Designing a minibinder against an acylphosphatase

The target, an acylphosphatase from a Gemmatimonadota bacterium: MSQGASAPETRRAFRVVGRVQGVGFRWWAFRHARELGLHGTVRNARDGSVELQVAGPPEAVERFRALMAAGPPGANVRGVEDLGAPDRPLPPTFEIVG

The starting binder, 81 residues long: DPELTIAEMRDALREQVEKIGDPELLEQFKKQRFESAQDVFDLYVYLRRQKGVNDPAFIRLVRRFLRQNNPELFREFEALQ

Structure prediction before any mutation:
Amino acid sequence: MSQGASAPETRRAFRVVGRVQGVGFRWWAFRHARELGLHGTVRNARDGSVELQVAGPPEAVERFRALMAAGPPGANVRGVEDLGAPDRPLPPTFEIVG
Amino acid sequence: DPELTIAEMRDALREQVEKIGDPELLEQFKKQRFESAQDVFDLYVYLRRQKGVNDPAFIRLVRRFLRQNNPELFREFEALQ
Repeated sequence: MSQGASAPETRRAFRVVGRVQGVGFRWWAFRHARELGLHGTVRNARDGSVELQVAGPPEAVERFRALMAAGPPGANVRGVEDLGAPDRPLPPTFEIVG
Repeated sequence: DPELTIAEMRDALREQVEKIGDPELLEQFKKQRFESAQDVFDLYVYLRRQKGVNDPAFIRLVRRFLRQNNPELFREFEALQ
């Protein structure tokens, strides 16, 4: 009997607050998500925050959260809010959607 | 100066992305909608600060585009230099 289960995924949404738009955050997040094997989305929100939805191995999601807390050069991240699991399916790759 | 369009800036950004030679970055670039000066500026900042892009002609082109199209972003651009 084979164990054909896929690896467990953690799904999380985050809201990054601070001086985080206009600093290349979305493209920087795209690079790190790709390196960590995560899929999901990132967008600039109207309130000035960056909103992300990610899915992948739990360790990779935690590393990604830590990276978001640091931010790219030029960012000033005041906080990363954990919004829980997203309600809708995520795309199979990591995408900048807005 | 002739007014630069989003489409022209997308072409300039594409050229810089192609020079980097990262296939996944190029693939995401191709999917990205560029609808505003903010979209152009966000990728510009990433290319300058994270990928080391420093082509003077490209930088002058982005400067001209922002000056023409978005005074707030133009001020941010100048602060980066």

The site on the target includes a loop from Q21 to G24, a helix carrying R26, W27, W28, F30, R31 and R34, a strand from F94 to I96, and another loop at P73 and G74. All structures and binding outcomes here are computed predictions, not measurements.

Each variant makes one mutation in the binder's parent sequence, meaning the best design so far.

Q: Binder L25, in helix 2, rests against target W27. What is the predicted verdict on L25F: tighter, looser or the same binding?

A: Tighter, and L25F joins the parent sequence. The new ring also meets W27, probably offering it a broader surface. Binder Q32 gains a hydrogen bond to the target's I96 backbone, while binder K31 loses its salt bridge to target E95.

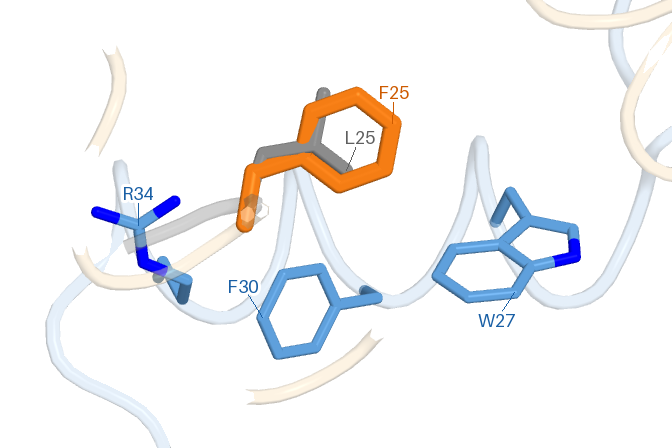
L25F beside target W27, F30 and R34, with the old side chain gray, the new one orange and target residues blue. Only one of the repeated predictions is pictured each time, with dashes for its possible hydrogen bonds; the description keeps to bonds found in a majority of the models.

Q: Binder L43, in helix 3, also touches target W27. If we introduce L43W, should we expect the binder to improve?

A: No, expect a steep decline. The complex cannot be modelled with confidence, perhaps because tryptophan is too bulky for the space beside W27.

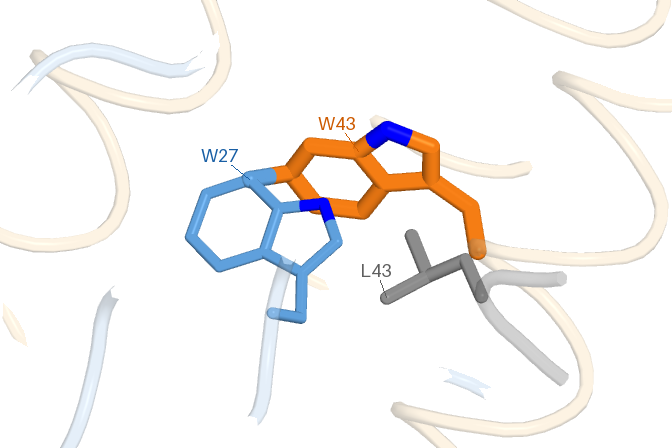
L43W with target W27.

Q: Binder D42, in helix 3, forms a salt bridge with target R26 and a hydrogen bond to the target's G22 backbone. Is D42N an upgrade?

A: No, a large predicted downgrade, with no reliable bound structure. Asparagine keeps the size but drops the charge, which suggests that pairing with R26 is essential.

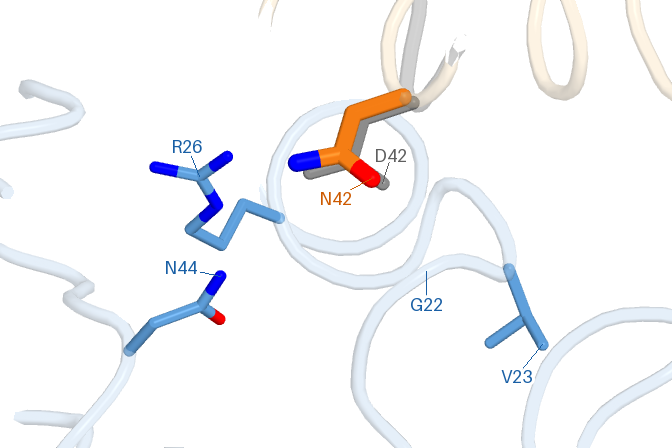
D42N with target G22, V23, R26 and N44.

Q: Binder F29, in helix 2, only grazes target W27. Is binding with F29D modelled as tighter, looser or the same?

A: Far looser, and the binder's placement becomes uncertain. So slight a contact does not explain this. The ring may support the binder's own fold, where a buried charge would be costly.

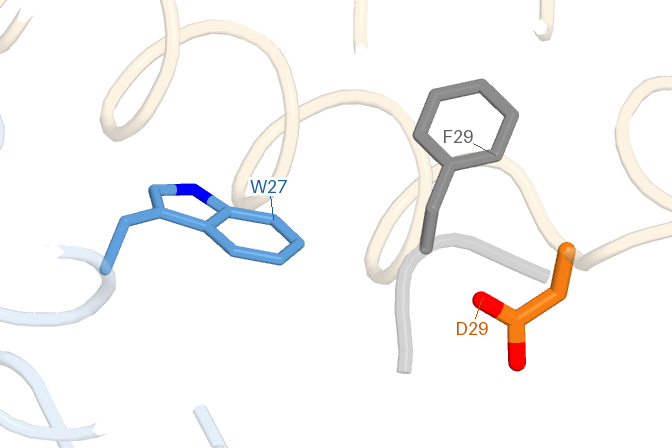
F29D laid onto the parent's pose, with target W27.

Q: Binder Q32, in a loop, lies against target W27 and I96 and hydrogen-bonds to the I96 backbone. Should we expect Q32E to improve the binder?

A: No, expect no meaningful change. Glutamate keeps only the W27 contact. In possible compensation, binder Q28 takes up a bond to the I96 backbone and touches target E95, and binder F25 reaches target F30.

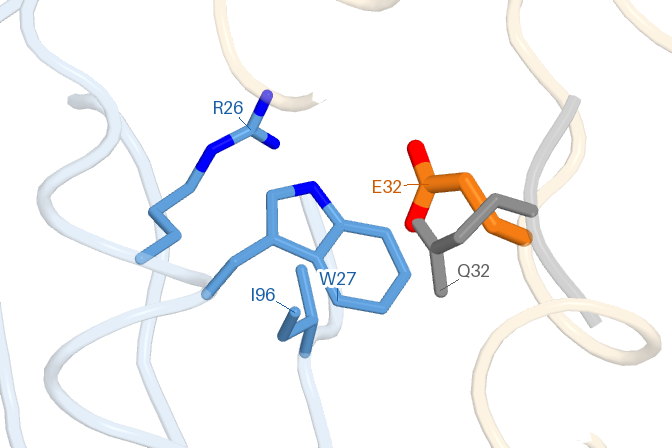
Q32E with target R26, W27 and I96.

Q: Binder V45, in helix 3, sits against target V23. Is V45M an upgrade?

A: No, more of a sidegrade in the prediction. Methionine still meets V23, and binder F25 picks up target F30, but a longer, flexible chain seems to add little here.

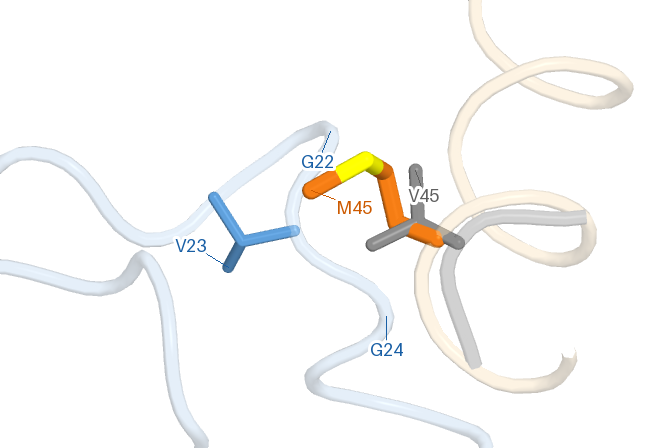
V45M with target G22, V23 and G24.

Q: Binder Q28, in helix 2, nestles among target W27, F30 and I96. What is the computed verdict on Q28H: tighter, looser or the same?

A: Looser. Histidine keeps F30 and both touches and hydrogen-bonds to target R34, while binder V45 gains target G22. These gains apparently do not repay the loss of W27 and I96.

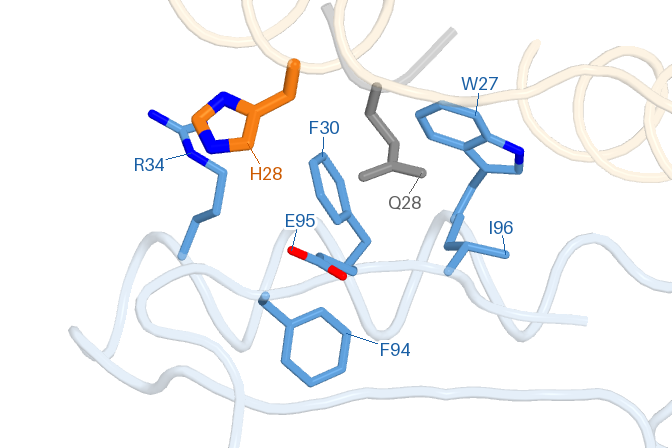
Q28H with target W27, F30, R34 and F94 to I96.

Q: Binder E76, in helix 5, brushes target R19 and G22. If we introduce E76R, should we expect improvement?

A: Yes, a large improvement is expected, and E76R is carried forward. Arginine lies against G22 and hydrogen-bonds to the target backbone at Q21 and G22, despite the like charge of R19 nearby. The gain may owe more to removing glutamate, a poor partner for backbone carbonyls, than to these new bonds.

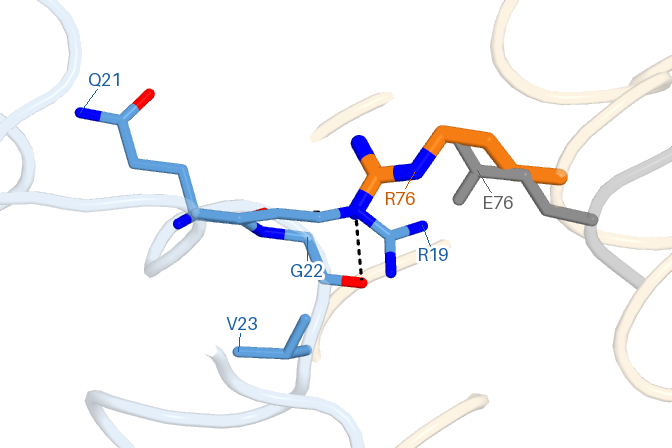
E76R with target R19, Q21, G22 and V23.

Q: Binder E24, early in helix 2, leans on target R34 and forms a salt bridge with it. Is E24A an upgrade?

A: No, a predicted downgrade. Alanine touches R34 without the salt bridge. Binder D42 and Y46 gain hydrogen bonds, but binder Q32 lets go of target I96, so the cost may lie in that shift rather than in the missing charge.

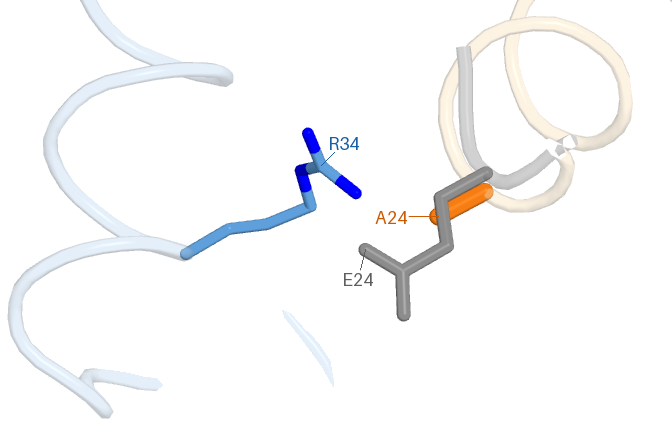
E24A with target R34.

Q: Binder F41, in helix 3, covers target G22. Is binding with F41M predicted to be tighter, looser or the same?

A: Tighter, so F41M enters the parent sequence. Methionine keeps the G22 contact. Binder D42 now touches G22 and hydrogen-bonds to the target's V23 backbone, and binder Q28 meets target E95. A slimmer side chain may let the target loop settle closer to D42.

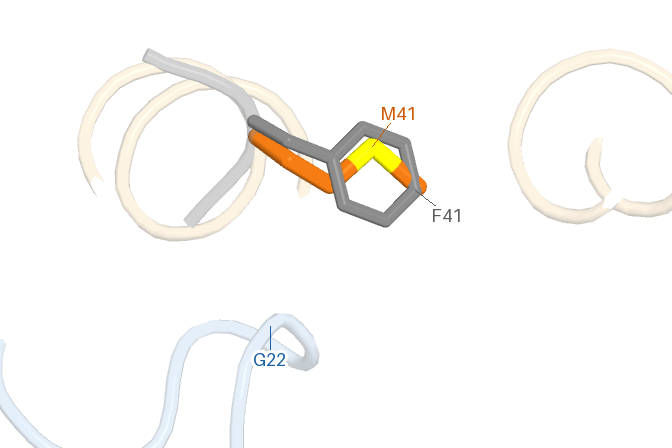
F41M with target G22.

Q: Binder Y46, in helix 3, lies against target W27 and W28 and hydrogen-bonds to target R31. Should we expect Y46F to improve the binder?

A: No, expect little difference. Phenylalanine loses the hydrogen bond but contacts all three residues, suggesting that the ring matters more than the hydroxyl.

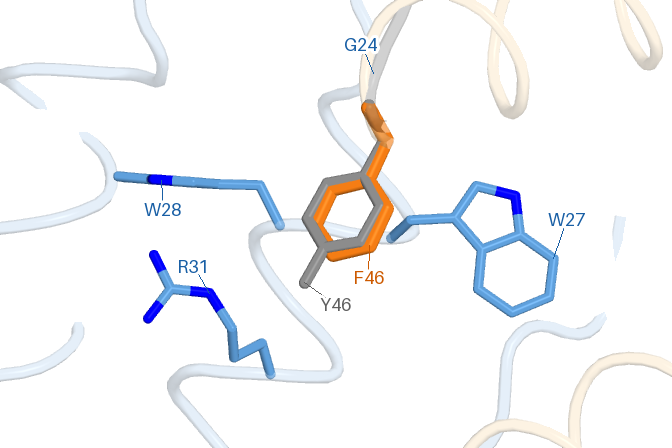
Y46F with target G24, W27, W28 and R31.

Q: Binder V45 still rests on target V23. Is V45F an upgrade?

A: Yes, a predicted upgrade, and the parent sequence takes it on. The partner remains V23, and binder D42 loses a hydrogen bond to the backbone of target F25. The contacts do not explain the gain, though a flat, rigid ring may cover V23 better than valine or methionine does.

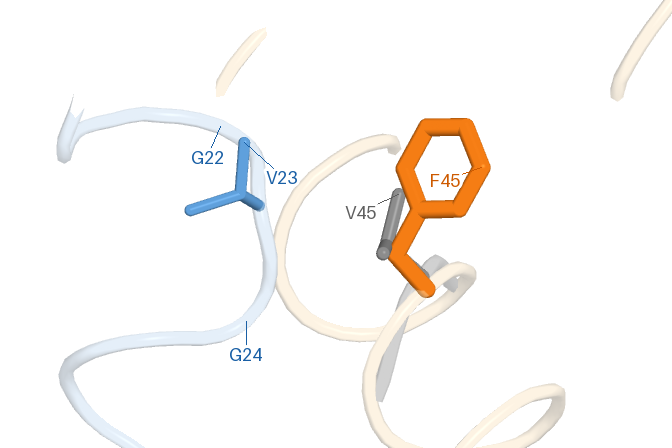
V45F with target G22, V23 and G24.

Q: Binder Q32 spans target W27 and I96 and bonds to the I96 backbone. What is the modelled verdict on Q32T: tighter, looser or the same?

A: Far looser, with no dependable binding position. Since glutamate is tolerated here, the likely trouble is threonine's short, branched shape, which could lack the reach or distort the binder's loop.

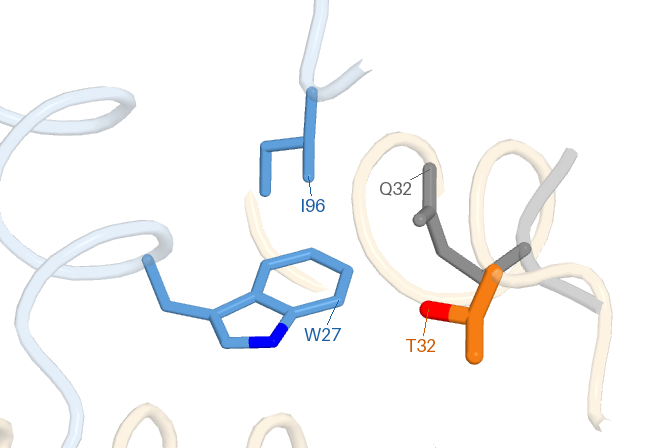
Q32T laid onto the parent's pose, with target W27 and I96.

Q: Binder K51, in helix 3, makes no lasting contact with the target. If we introduce K51L, should we expect improvement?

A: No, expect much the same binding. Binder Y46 gains a hydrogen bond to target R31, but leucine itself stays out of contact, which probably explains the small effect.

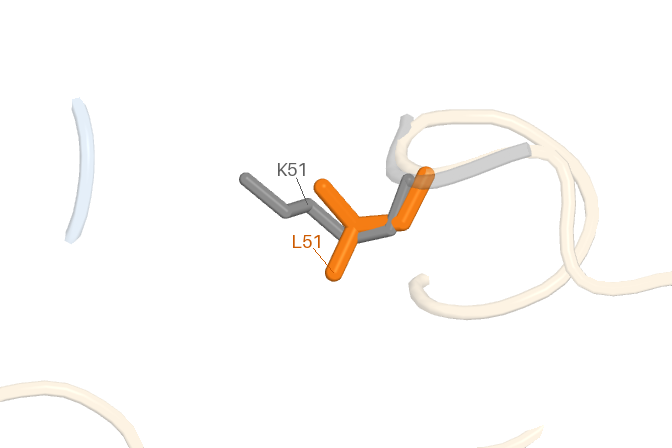
K51L, with no target residue close enough to draw.

Q: Binder R76 hydrogen-bonds to the backbone of target Q21. Is R76L an upgrade?

A: No, a computed sidegrade. Leucine has no consistent target contact, and binder Q38 also loses its hydrogen bond to Q21. That these bonds can go suggests the earlier gain here comes mainly from removing glutamate.

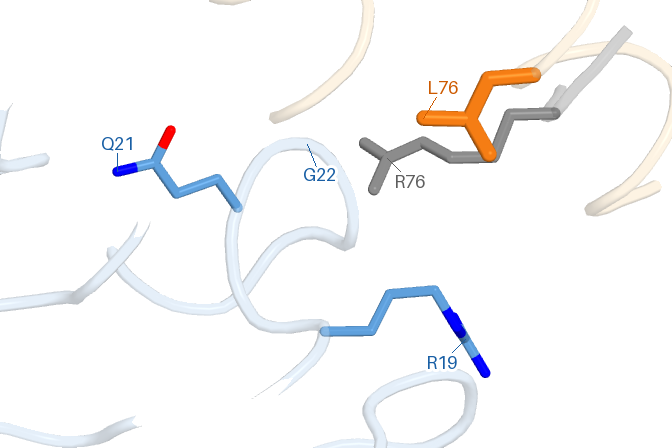
R76L with target R19, Q21 and G22.

Q: Binder E24 still touches target R34 and pairs with its charge. Is binding with E24P predicted to be tighter, looser or the same?

A: The same. Proline touches R34 with no salt bridge, and other contacts trade off: for example, binder Q50 gains target P73 while binder Q28 loses its bond to the target's F94 backbone. Proline often suits the first turn of a helix, which may be why it fares better than alanine.

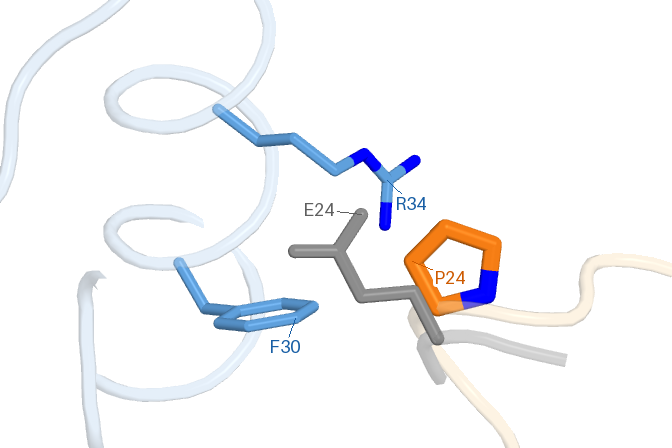
E24P with target F30 and R34.

Q: Binder R49, in helix 3, lies along target P73 and hydrogen-bonds to its backbone. Should we expect R49Q to improve the binder?

A: No, expect no real change. Glutamine stays against P73 without the hydrogen bond, so that bond seems to contribute little.

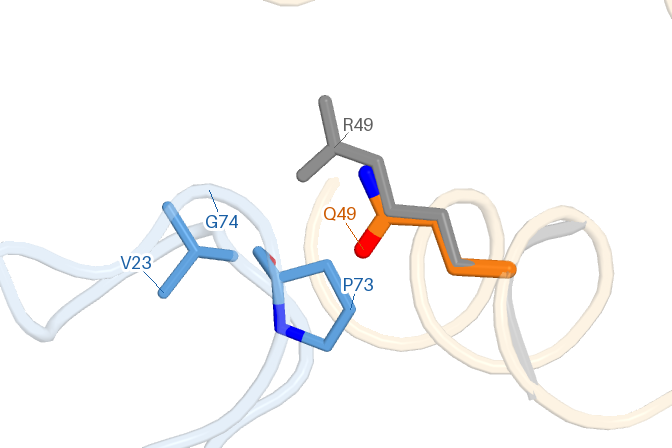
R49Q with target V23, P73 and G74.

Q: Binder L43 remains against target W27. Is L43F an upgrade?

A: No, a large predicted downgrade. Phenylalanine still touches W27, but binder Q28 loses its bond to the target's F94 backbone and binder Q38 leaves target G22. As with tryptophan, an aromatic ring probably crowds a space that fits leucine.

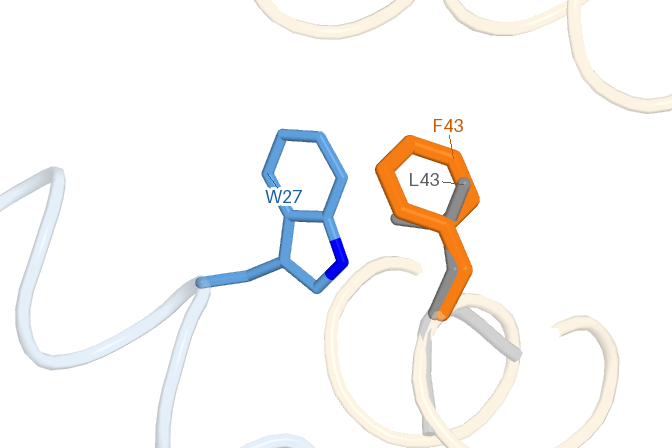
L43F with target W27.

Q: Binder M41 now only skims target G22. What is the predicted verdict on M41K: tighter, looser or the same?

A: Looser. Lysine also skims G22, but binder Q38 loses target Q21 and G22, and binder R76 loses its bond to the Q21 backbone. A positive charge here may unsettle the neighbors that hold this loop.

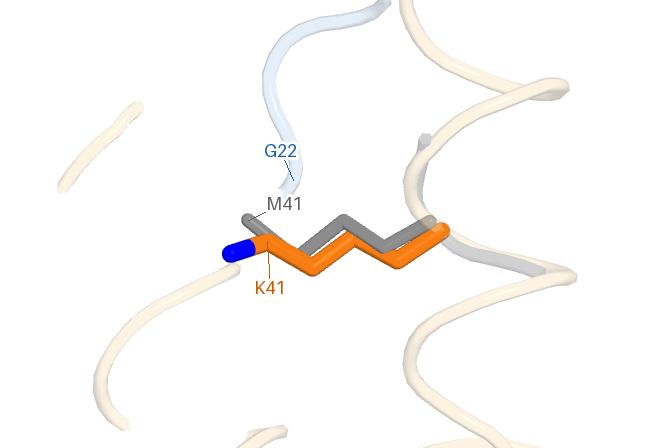
M41K with target G22.

The best design carries L25F, F41M, V45F and E76R. It is predicted to bind far better than the starting binder, and its interface is modelled with confidence.

Its sequence: DPELTIAEMRDALREQVEKIGDPEFLEQFKKQRFESAQDVMDLYFYLRRQKGVNDPAFIRLVRRFLRQNNPELFRRFEALQ

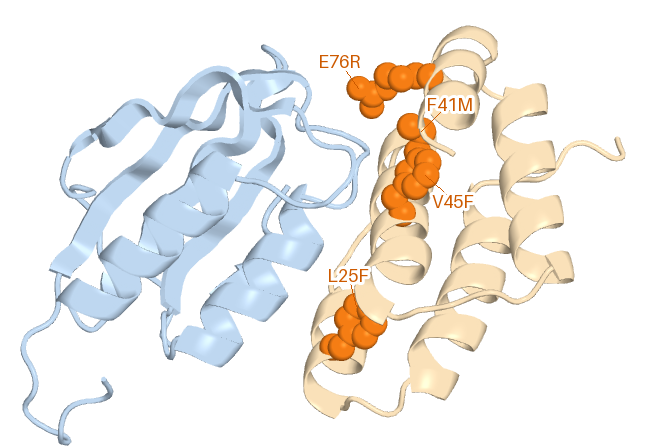
The final complex, with the target pale blue, the binder pale orange and side chains that differ from the start as orange spheres.

What does this target want? The predictions favor a binder that surrounds target W27 with well-fitted side chains: phenylalanine at binder position 25, leucine at 43 and a ring at 46, where tyrosine and phenylalanine do equally well. Glutamines at 28 and 32 link this patch to the target strand around I96, and glutamate also serves at 32.

At the target's Q21 to G24 loop, they favor aspartate at binder position 42, bonding to the backbone and pairing with target R26, flanked by methionine at 41 and phenylalanine at 45. At binder position 76, arginine or leucine is preferred to glutamate. Binder position 24 accepts glutamate or proline, while 49 tolerates glutamine and 51 leucine.

In the binder, the predictions weigh most heavily against aromatic bulk at 43, loss of the charge at 42, threonine at 32 and aspartate in place of F29. They also disfavor histidine at 28, alanine at 24 and lysine at 41.